Biochemist: A lone tryptophan sits on a helix at this site, which is otherwise strands and loops. The target is a gamma-butyrobetaine hydroxylase-like N-terminal domain-containing protein from Chloroflexota, possibly just one domain of it.

Target sequence: MTAPRPKEITLDRTRRMLVVGWQDGHLSEYGWRGLRASCPCAECAGGDENMGRPPDPREFFKTDSPGPRNTLNEVGLVGNYALTLTWGDGHHAGIFNWAFLRGLCPCPQCFPSQSSV

Starting nanobody, numbered sequentially along the chain: EVQLVESGGGLVQPGGSLRLSCAASGRTISNYTMAWFRQAPGQEREFVAGISPSGILILYADSVRGRFTNSRDNSKNTLYLQMNSLRAEDTAVYYCAALRSSATSIAIPEDSYNYWGQGTLVTVSS

A model of the two together, with the target as the first chain:
């Protein structure tokens, strides 16, 4: 199964979010701290063997920590399959492919365990 | 209605630089996502760079990231593409495109864009 593709990218500095409108009509809102905590690069994952671990939306429910590390400065496209994110501390090594990014979506439809209460 | 006119294309040697402009008229571009697309002969049109209405989000194709800079000057109603370290594969007709959108968004597919310029040719050859 192919991963859904994004149609529209929105940067919301007021809410500190990256918003992805997907071609299937779904809308994902990603807090910047949670995106940085979810960076899939070897450095952020704690080693090469940790790259490719499944996405975990739980990072988006933790307390925000504003500052350069968690400030999203730039978004880039990698071919037609991923985003790269550049942060205020200069970090830019993570590649967020569409399946990984969609799997991070913290909304109740994509991550229903948070709505069990 | 928005009318878009590109300029600044030309012949340049590999490693050289060019600056493209896209002058908008009819309406201010302050509420418009602006983008550059390019099309080489025999190829499909591809996204090069986008910039949100506020200028806060700027999105680049990986093939140009670090070499091209997309910017806008709302006081002149003009979009710019600074192209540095040009390569033969950058040879294409470059198109400016516009879409009315929210302040911080960029659409990626070309068919999301409602207004298009006529294009300006960039040739990179020795």
């Amino acid at each position: 199964m192919t991963a859904p593709r994004p149609k529209e990218i929105t940067l919301d500095r007021t809410r500190r979010m990256l918003v992805v409108g997907w071609q299937d009509g779904h809308l994902s809102e990603y807090g910047w701290r949670g995106l940085r905590a979810s960076c899939p690069c070897a450095e952020c994952a704690g080693g090469d063997e940790n790259m490719g671990r499944p996405p975990d939306p739980r990072e988006f429910f933790k307390t925000d920590s504003p500052g350069p590390r968690n400030t999203l400065n730039e978004v880039g496209l990698v071919g037609n399959y991923a985003l790269t994110l550049t942060w205020g501390d200069g970090h830019h090594a993570g590649i967020f492919n569409w399946a990984f990014l969609r799997g991070l979506c913290p909304c109740p439809q994509c991550f229903p365990s948070q709505s069990s209460v | 209605e928005v009318q878009l006119v590109e300029s600044g294309g030309g012949l340049v040697q590999p490693g050289g630089s060019l600056r493209l402009s896209c002058a908008a008229s009819g309406r201010t571009i302050s509420n418009y996502t602006m983008a550059w697309f390019r099309q080489a002969p025999g190829q499909e049109r591809e996204f090069v760079a986008g910039i949100s209405p506020s200028g806060i989000l700027i999105l680049y194709a990986d093939s140009v990231r670090g070499r091209f800079t997309n910017s806008r000057d709302n006081s002149k109603n003009t979009l710019y593409l600074q192209m540095n370290s040009l390569r033969a594969e950058d040879t294409a007709v470059y198109y400016c495109a516009a879409l009315r959108s929210s302040a911080t968004s960029i659409a990626i597919p070309e068919d999301s864009y409602n207004y298009w310029g006529q294009g300006t040719l960039v040739t990179v050859s020795s």

How do the two meet?

Structural biologist: Every structure and every change in binding here is a prediction, not a measurement. The binder's CDR3 runs along one target strand, with backbone hydrogen bonds from Thr104, Ile106 and Ile108 to the target's Leu11, Ile9 and Lys7. Framework residues Tyr60 and Asp62 bond to the backbone of the target's Leu77, on another strand. Between them, CDR2 covers a hydrophobic patch. Each trial alters the best design so far, the template.

Biochemist: Take the binder's Leu59 to Gln, in CDR2. How does predicted affinity change?

Structural biologist: It falls, and the template stays. Leu59 rests against the target's Val75, Gly76 and Leu77, whereas the Gln variant cannot be placed reliably. This nonpolar surface probably offers an amide too few hydrogen-bond partners to repay the water it sheds.

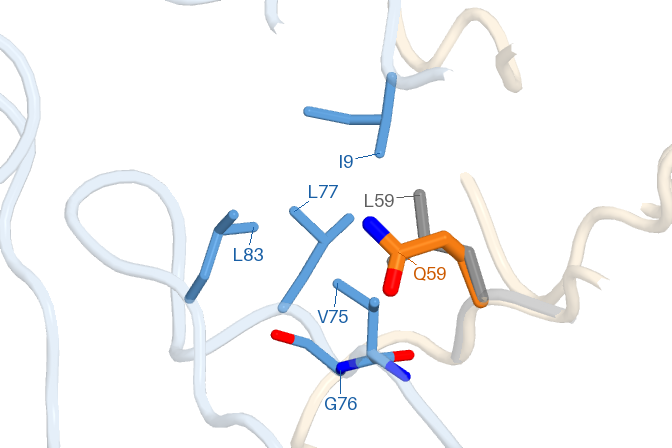
Leu59 to Gln, laid onto the earlier pose near the target's Val75, Gly76 and Leu77, with the old side chain gray, the new one orange and target residues blue. In every panel, a dashed line is a polar contact in that particular model; the text goes by what most predictions agree on, which may be fewer bonds.

Biochemist: Is complex formation favoured or disfavoured by Leu59 to Met?

Structural biologist: Strongly favoured in the prediction, so this becomes the template. Met59 keeps the target's Val75, gives up Gly76 and Leu77, and reaches Ile9, which the binder's Ile108 now touches too. A flexible, unbranched hydrophobic chain seems well suited to bridging the two target strands.

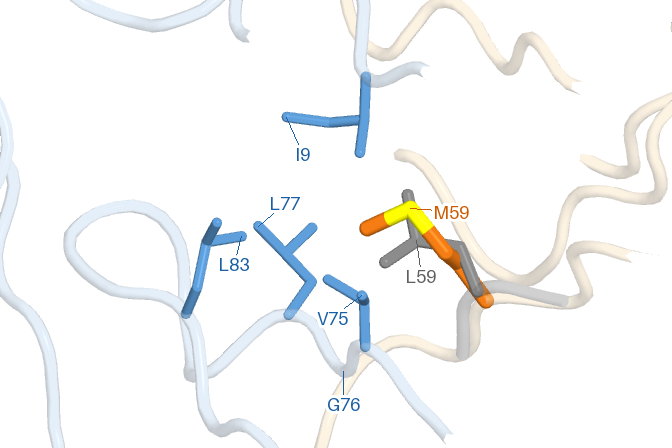
Leu59 to Met, with the target's Ile9, Val75, Gly76 and Leu77.

Biochemist: With Leu57 to Val in CDR2 and Pro109 to Arg in CDR3, would the nanobody bind more weakly than the template, or more strongly?

Structural biologist: Much more weakly, the prediction says. Leu57 covers the target's Ile9, Leu11 and Val75, and Pro109 leans on its Lys7. The variant has no dependable binding geometry. Val may be too short for the patch, and Arg may be repelled by Lys7, but I cannot separate the swaps.

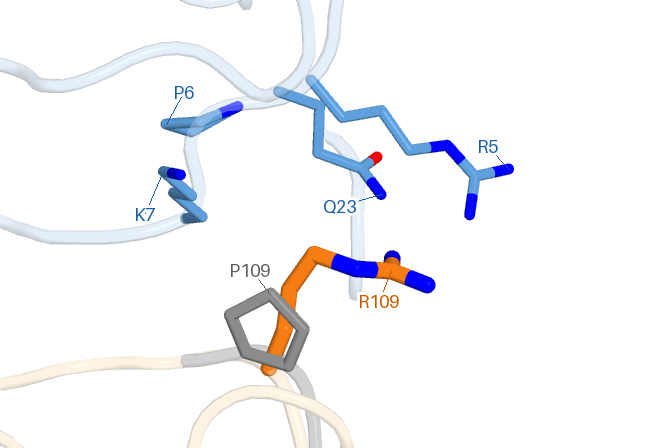
Pro109 to Arg, with the target's Arg5, Pro6, Lys7 and Gln23.

Biochemist: Would Ser112 to Lys, in CDR3, tighten or loosen the grip?

Structural biologist: It is expected to loosen it greatly. Ser112 only grazes the target's Lys7, and with Lys there the complex becomes uncertain. A longer side chain may crowd this edge, and a positive charge beside Lys7 could add to the cost.

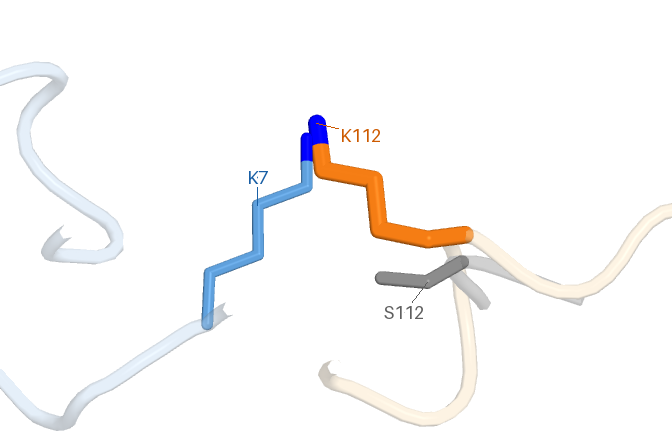
Ser112 to Lys, laid onto the earlier pose beside the target's Lys7.

Biochemist: If we swap Ser105 to Trp, also in CDR3, does the binder hold on any differently?

Structural biologist: Yes, it loses hold in the model. Ser105 lies against the target's Glu8 and hydrogen-bonds to it. The variant docks in another orientation, with Trp105 against the target's Glu74. I infer that the bulky ring fits poorly where the small hydroxyl sits.

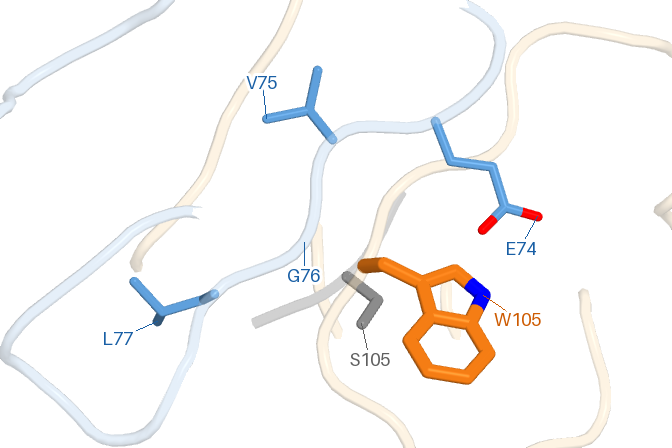
Ser105 to Trp, with the old binder laid onto the new pose near the target's Glu74, Val75, Gly76 and Leu77.

Biochemist: Describe the change in predicted affinity from Ser112 to Asn.

Structural biologist: It falls, though less than with Lys. Asn112 makes fuller contact with the target's Lys7 than Ser does, so the contacts don't explain the loss. Asn is neutral, which means charge cannot be the whole story here. Perhaps the loop needs a small residue, so Ser112 stays.

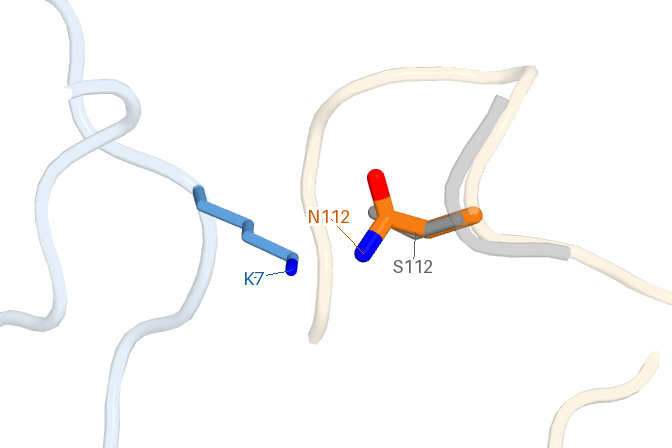
Ser112 to Asn, beside the target's Lys7.

Biochemist: Does Leu57 to Ile favour or disfavour the complex?

Structural biologist: It heavily disfavours the computed complex. Leu57's contacts with the target's Ile9, Leu11 and Val75 give way to an unresolved arrangement. The two residues are isomers, so shape is the likely cause: Ile branches right beside the backbone, as Val does, and may not spread across the patch.

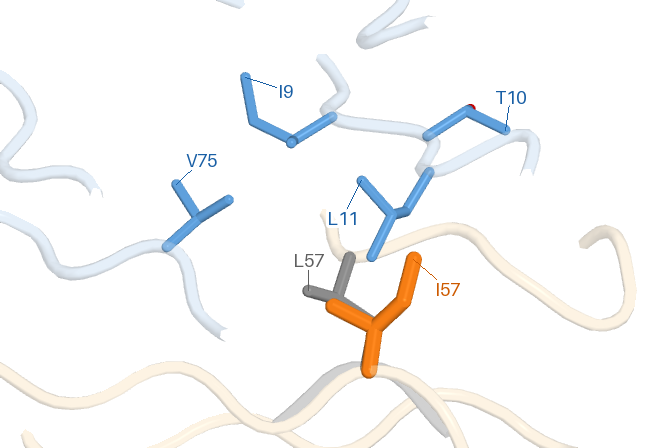
Leu57 to Ile, with the target's Ile9, Thr10, Leu11 and Val75.

Biochemist: Now Ile106 to Phe with Pro109 to Glu, both in CDR3. Weaker or stronger?

Structural biologist: Far weaker, by prediction. In the template, Ile106 pairs its backbone with the target's Ile9, and Pro109 meets Lys7. No trustworthy pose emerges for the variant. Glu might seem a natural partner for Lys7, but any benefit is lost in this pair. The Phe ring could disturb the strand pairing, though either swap may be responsible.

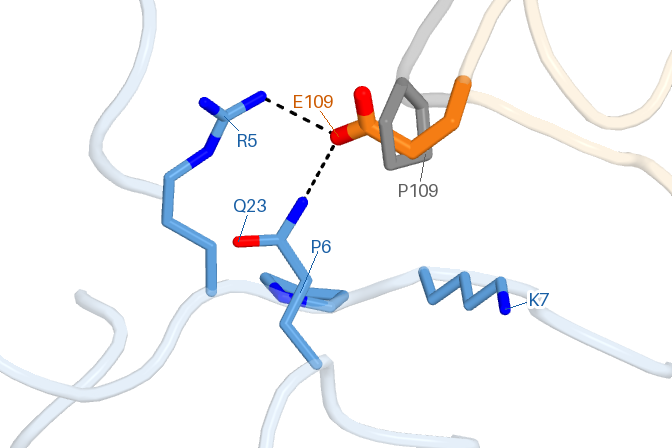
Pro109 to Glu, with the target's Arg5, Pro6, Lys7 and Gln23.

Biochemist: What would Ser105 to Pro do to the grip?

Structural biologist: Loosen it sharply, in the model, with no convincing complex left. Pro lacks the hydroxyl that Ser105 offers the target's Glu8. It also restricts the backbone right beside the binder's Ile106, which probably hinders pairing with the target strand.

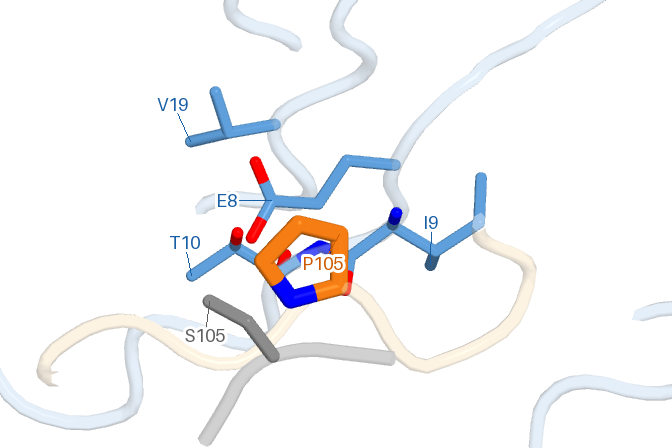
Ser105 to Pro, laid onto the earlier pose by the target's Glu8, Ile9 and Thr10.

Biochemist: If we combine Leu57 to Arg with Ser105 to Ile, does the hold change?

Structural biologist: Yes, the predicted hold is far poorer, and the docking is too uncertain to read. Arg would bring a charge to the target's Ile9, Leu11 and Val75, where Leu57 sits, while Ile removes Ser105's hydrogen bond to Glu8. Either could be costly. The template still carries only the Met59 swap.

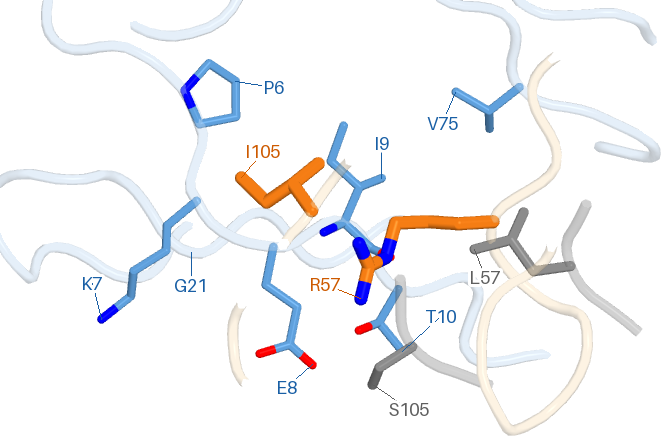
Leu57 to Arg and Ser105 to Ile, with the target's Glu8, Ile9, Thr10 and Val75.

Biochemist: How does predicted affinity respond to Thr104 to Tyr plus Pro109 to Gly, in CDR3?

Structural biologist: It falls. In this template Thr104 only brushes the target's Ile9, Thr10 and Leu11, and Tyr104 gains a backbone hydrogen bond to Leu11. But Gly109 keeps little of Pro's contact with the target's Lys7, and the binder's Ile108 trades Ile9 for Pro6. Gly's missing side chain and extra flexibility may outweigh the bond, though neither swap is tested alone.

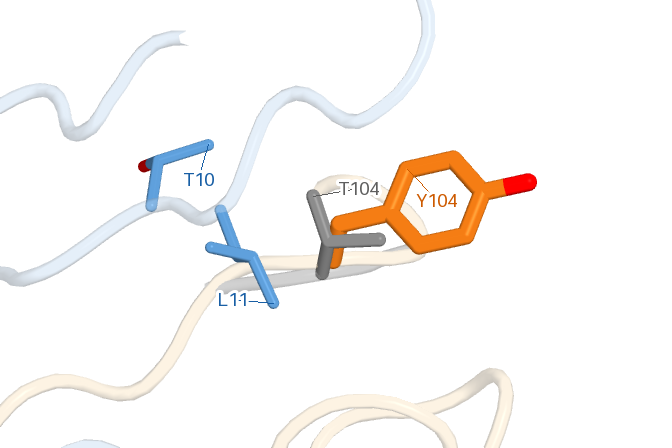
Thr104 to Tyr, with the target's Thr10 and Leu11.

Biochemist: And Thr104 to Asp with Ser105 to Thr: is the complex favoured or disfavoured?

Structural biologist: Favoured, as computed, and both swaps enter the template. Asp104 turns a glancing contact into a backbone hydrogen bond with the target's Leu11. Thr105 stays against the target's Glu8 but now hydrogen-bonds to Thr10. Unlike Trp, Pro or Ile, it keeps a small side chain with a hydroxyl, which plausibly suits those polar neighbours. The credit belongs to the pair.

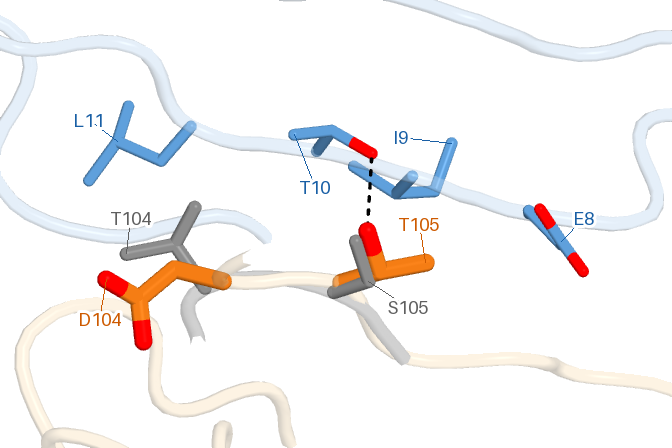
Thr104 to Asp and Ser105 to Thr, with the target's Glu8, Ile9, Thr10 and Leu11.

Biochemist: Would Ile56 to Glu with Met59 to Ser, both in CDR2, bind more weakly or more strongly?

Structural biologist: Much more weakly, on these predictions. Here Ile56 touches the target's Leu11 and Arg13, and Met59 its Ile9, Val75 and Leu77. The variant finds no well-defined seat. Glu could in principle pair with Arg13, but together the swaps strip away hydrophobic cover, which probably matters more.

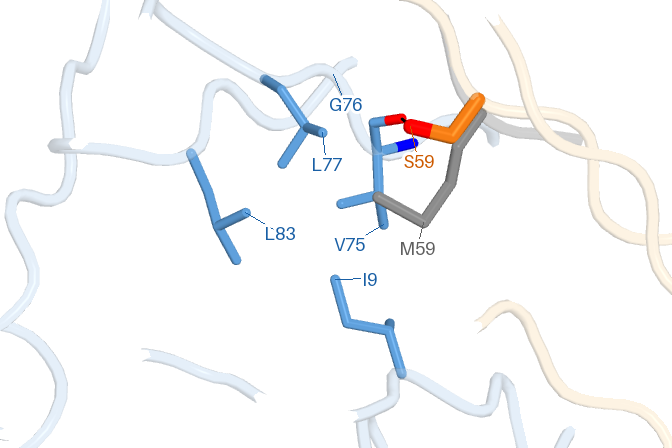
Met59 to Ser, with the target's Ile9, Val75, Gly76 and Leu77.

Biochemist: Would Leu57 to Phe tighten or loosen the grip?

Structural biologist: The model says tighten, and Phe57 joins the template. It keeps Leu's contacts with the target's Ile9, Leu11 and Val75 and adds Thr10. Elsewhere, the binder's framework Arg65 gains a salt bridge to the target's Glu74. Like Leu, Phe branches farther from the backbone than Ile or Val, and its broad ring seems to cover the patch more fully.

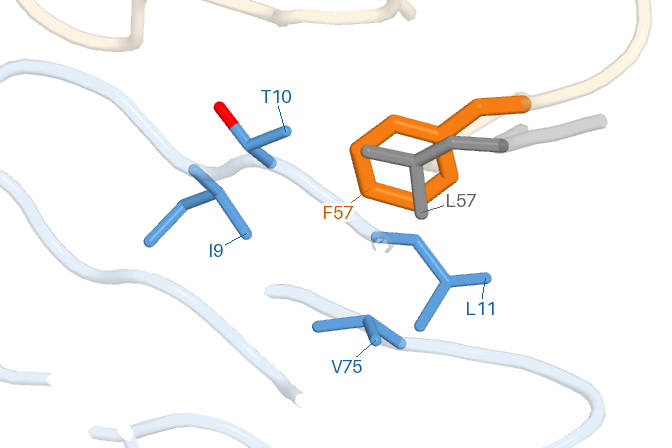
Leu57 to Phe, with the target's Ile9, Thr10, Leu11 and Val75.

Biochemist: If we swap in Asp104 to Tyr and Pro109 to Leu, does the binder hold on differently?

Structural biologist: Yes, it is predicted to hold on better, and both are carried forward. In the Phe57 template, Asp104 only skims the target, and Tyr104 restores the backbone bond to Leu11. Leu109 reaches the target's Pro6 and Gln23 as well as Lys7, while the binder's Ile108 leaves Ile9 for Pro6 and Lys7. Tyr104 also appears in the poorer Gly109 variant, which suggests that a hydrophobic side chain at 109 matters, although the templates differ.

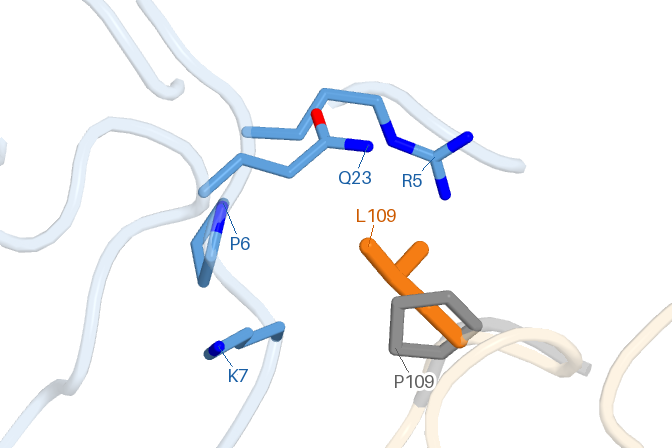
Pro109 to Leu, with the target's Arg5, Pro6, Lys7 and Gln23.

Biochemist: What happens to predicted affinity with Leu109 to Phe?

Structural biologist: It holds about steady, so Leu109 stays. Phe keeps the target's Pro6 but exchanges Lys7 and Gln23 for Arg5, Asn80 and Trp98, the helix tryptophan. The binder's Ile108 also reaches Trp98, yet loses its side-chain contact and backbone bond with Lys7. The gains and losses appear to cancel.

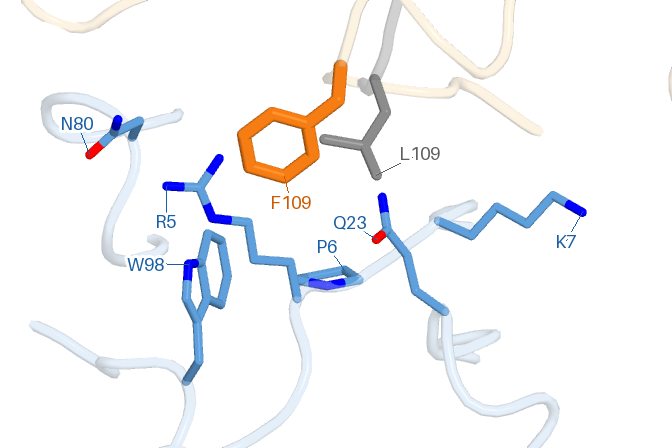
Leu109 to Phe, with the target's Arg5, Pro6, Lys7, Asn80 and Trp98.

Biochemist: Which design comes out best overall?

Structural biologist: The one carrying Phe57, Met59, Tyr104, Thr105 and Leu109. It is predicted to bind far better than the start, with a confidently modelled interface.

Its sequence: EVQLVESGGGLVQPGGSLRLSCAASGRTISNYTMAWFRQAPGQEREFVAGISPSGIFIMYADSVRGRFTNSRDNSKNTLYLQMNSLRAEDTAVYYCAALRSSAYTIAILEDSYNYWGQGTLVTVSS

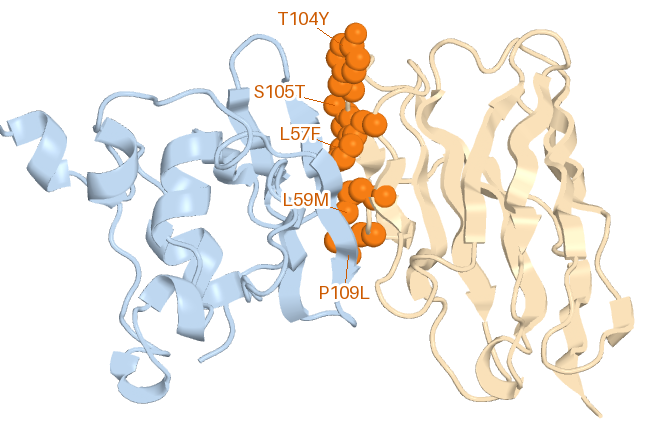
The whole final complex, target pale blue and binder pale orange, with side chains that differ from the start as orange spheres.

Biochemist: So what does this target want from a binder?

Structural biologist: The predictions favour backbone pairing on two sides: binder positions 104, 106 and 108 with the target's Leu11, Ile9 and Lys7, and Tyr60 and Asp62 with its Leu77. Between them, they favour a broad hydrophobic ring at 57 and flexible Met at 59, covering the target's Ile9, Leu11 and Val75. The binder's Phe47 adds cover at Leu77, and its Arg65 pairs with Glu74.

In CDR3, they favour a small hydroxyl side chain at 105, facing the target's Glu8 and Thr10, and Leu or Phe at 109, near its Pro6. Position 104 bonds through its backbone, so its side-chain preference is less clear.

They disfavour polar residues at 59, branching next to the backbone at 57, Trp or Pro at 105, and Lys or Asn at 112. Charges at 56, 57 or 109 and Gly at 109 also look unpromising, though each is seen only alongside another swap.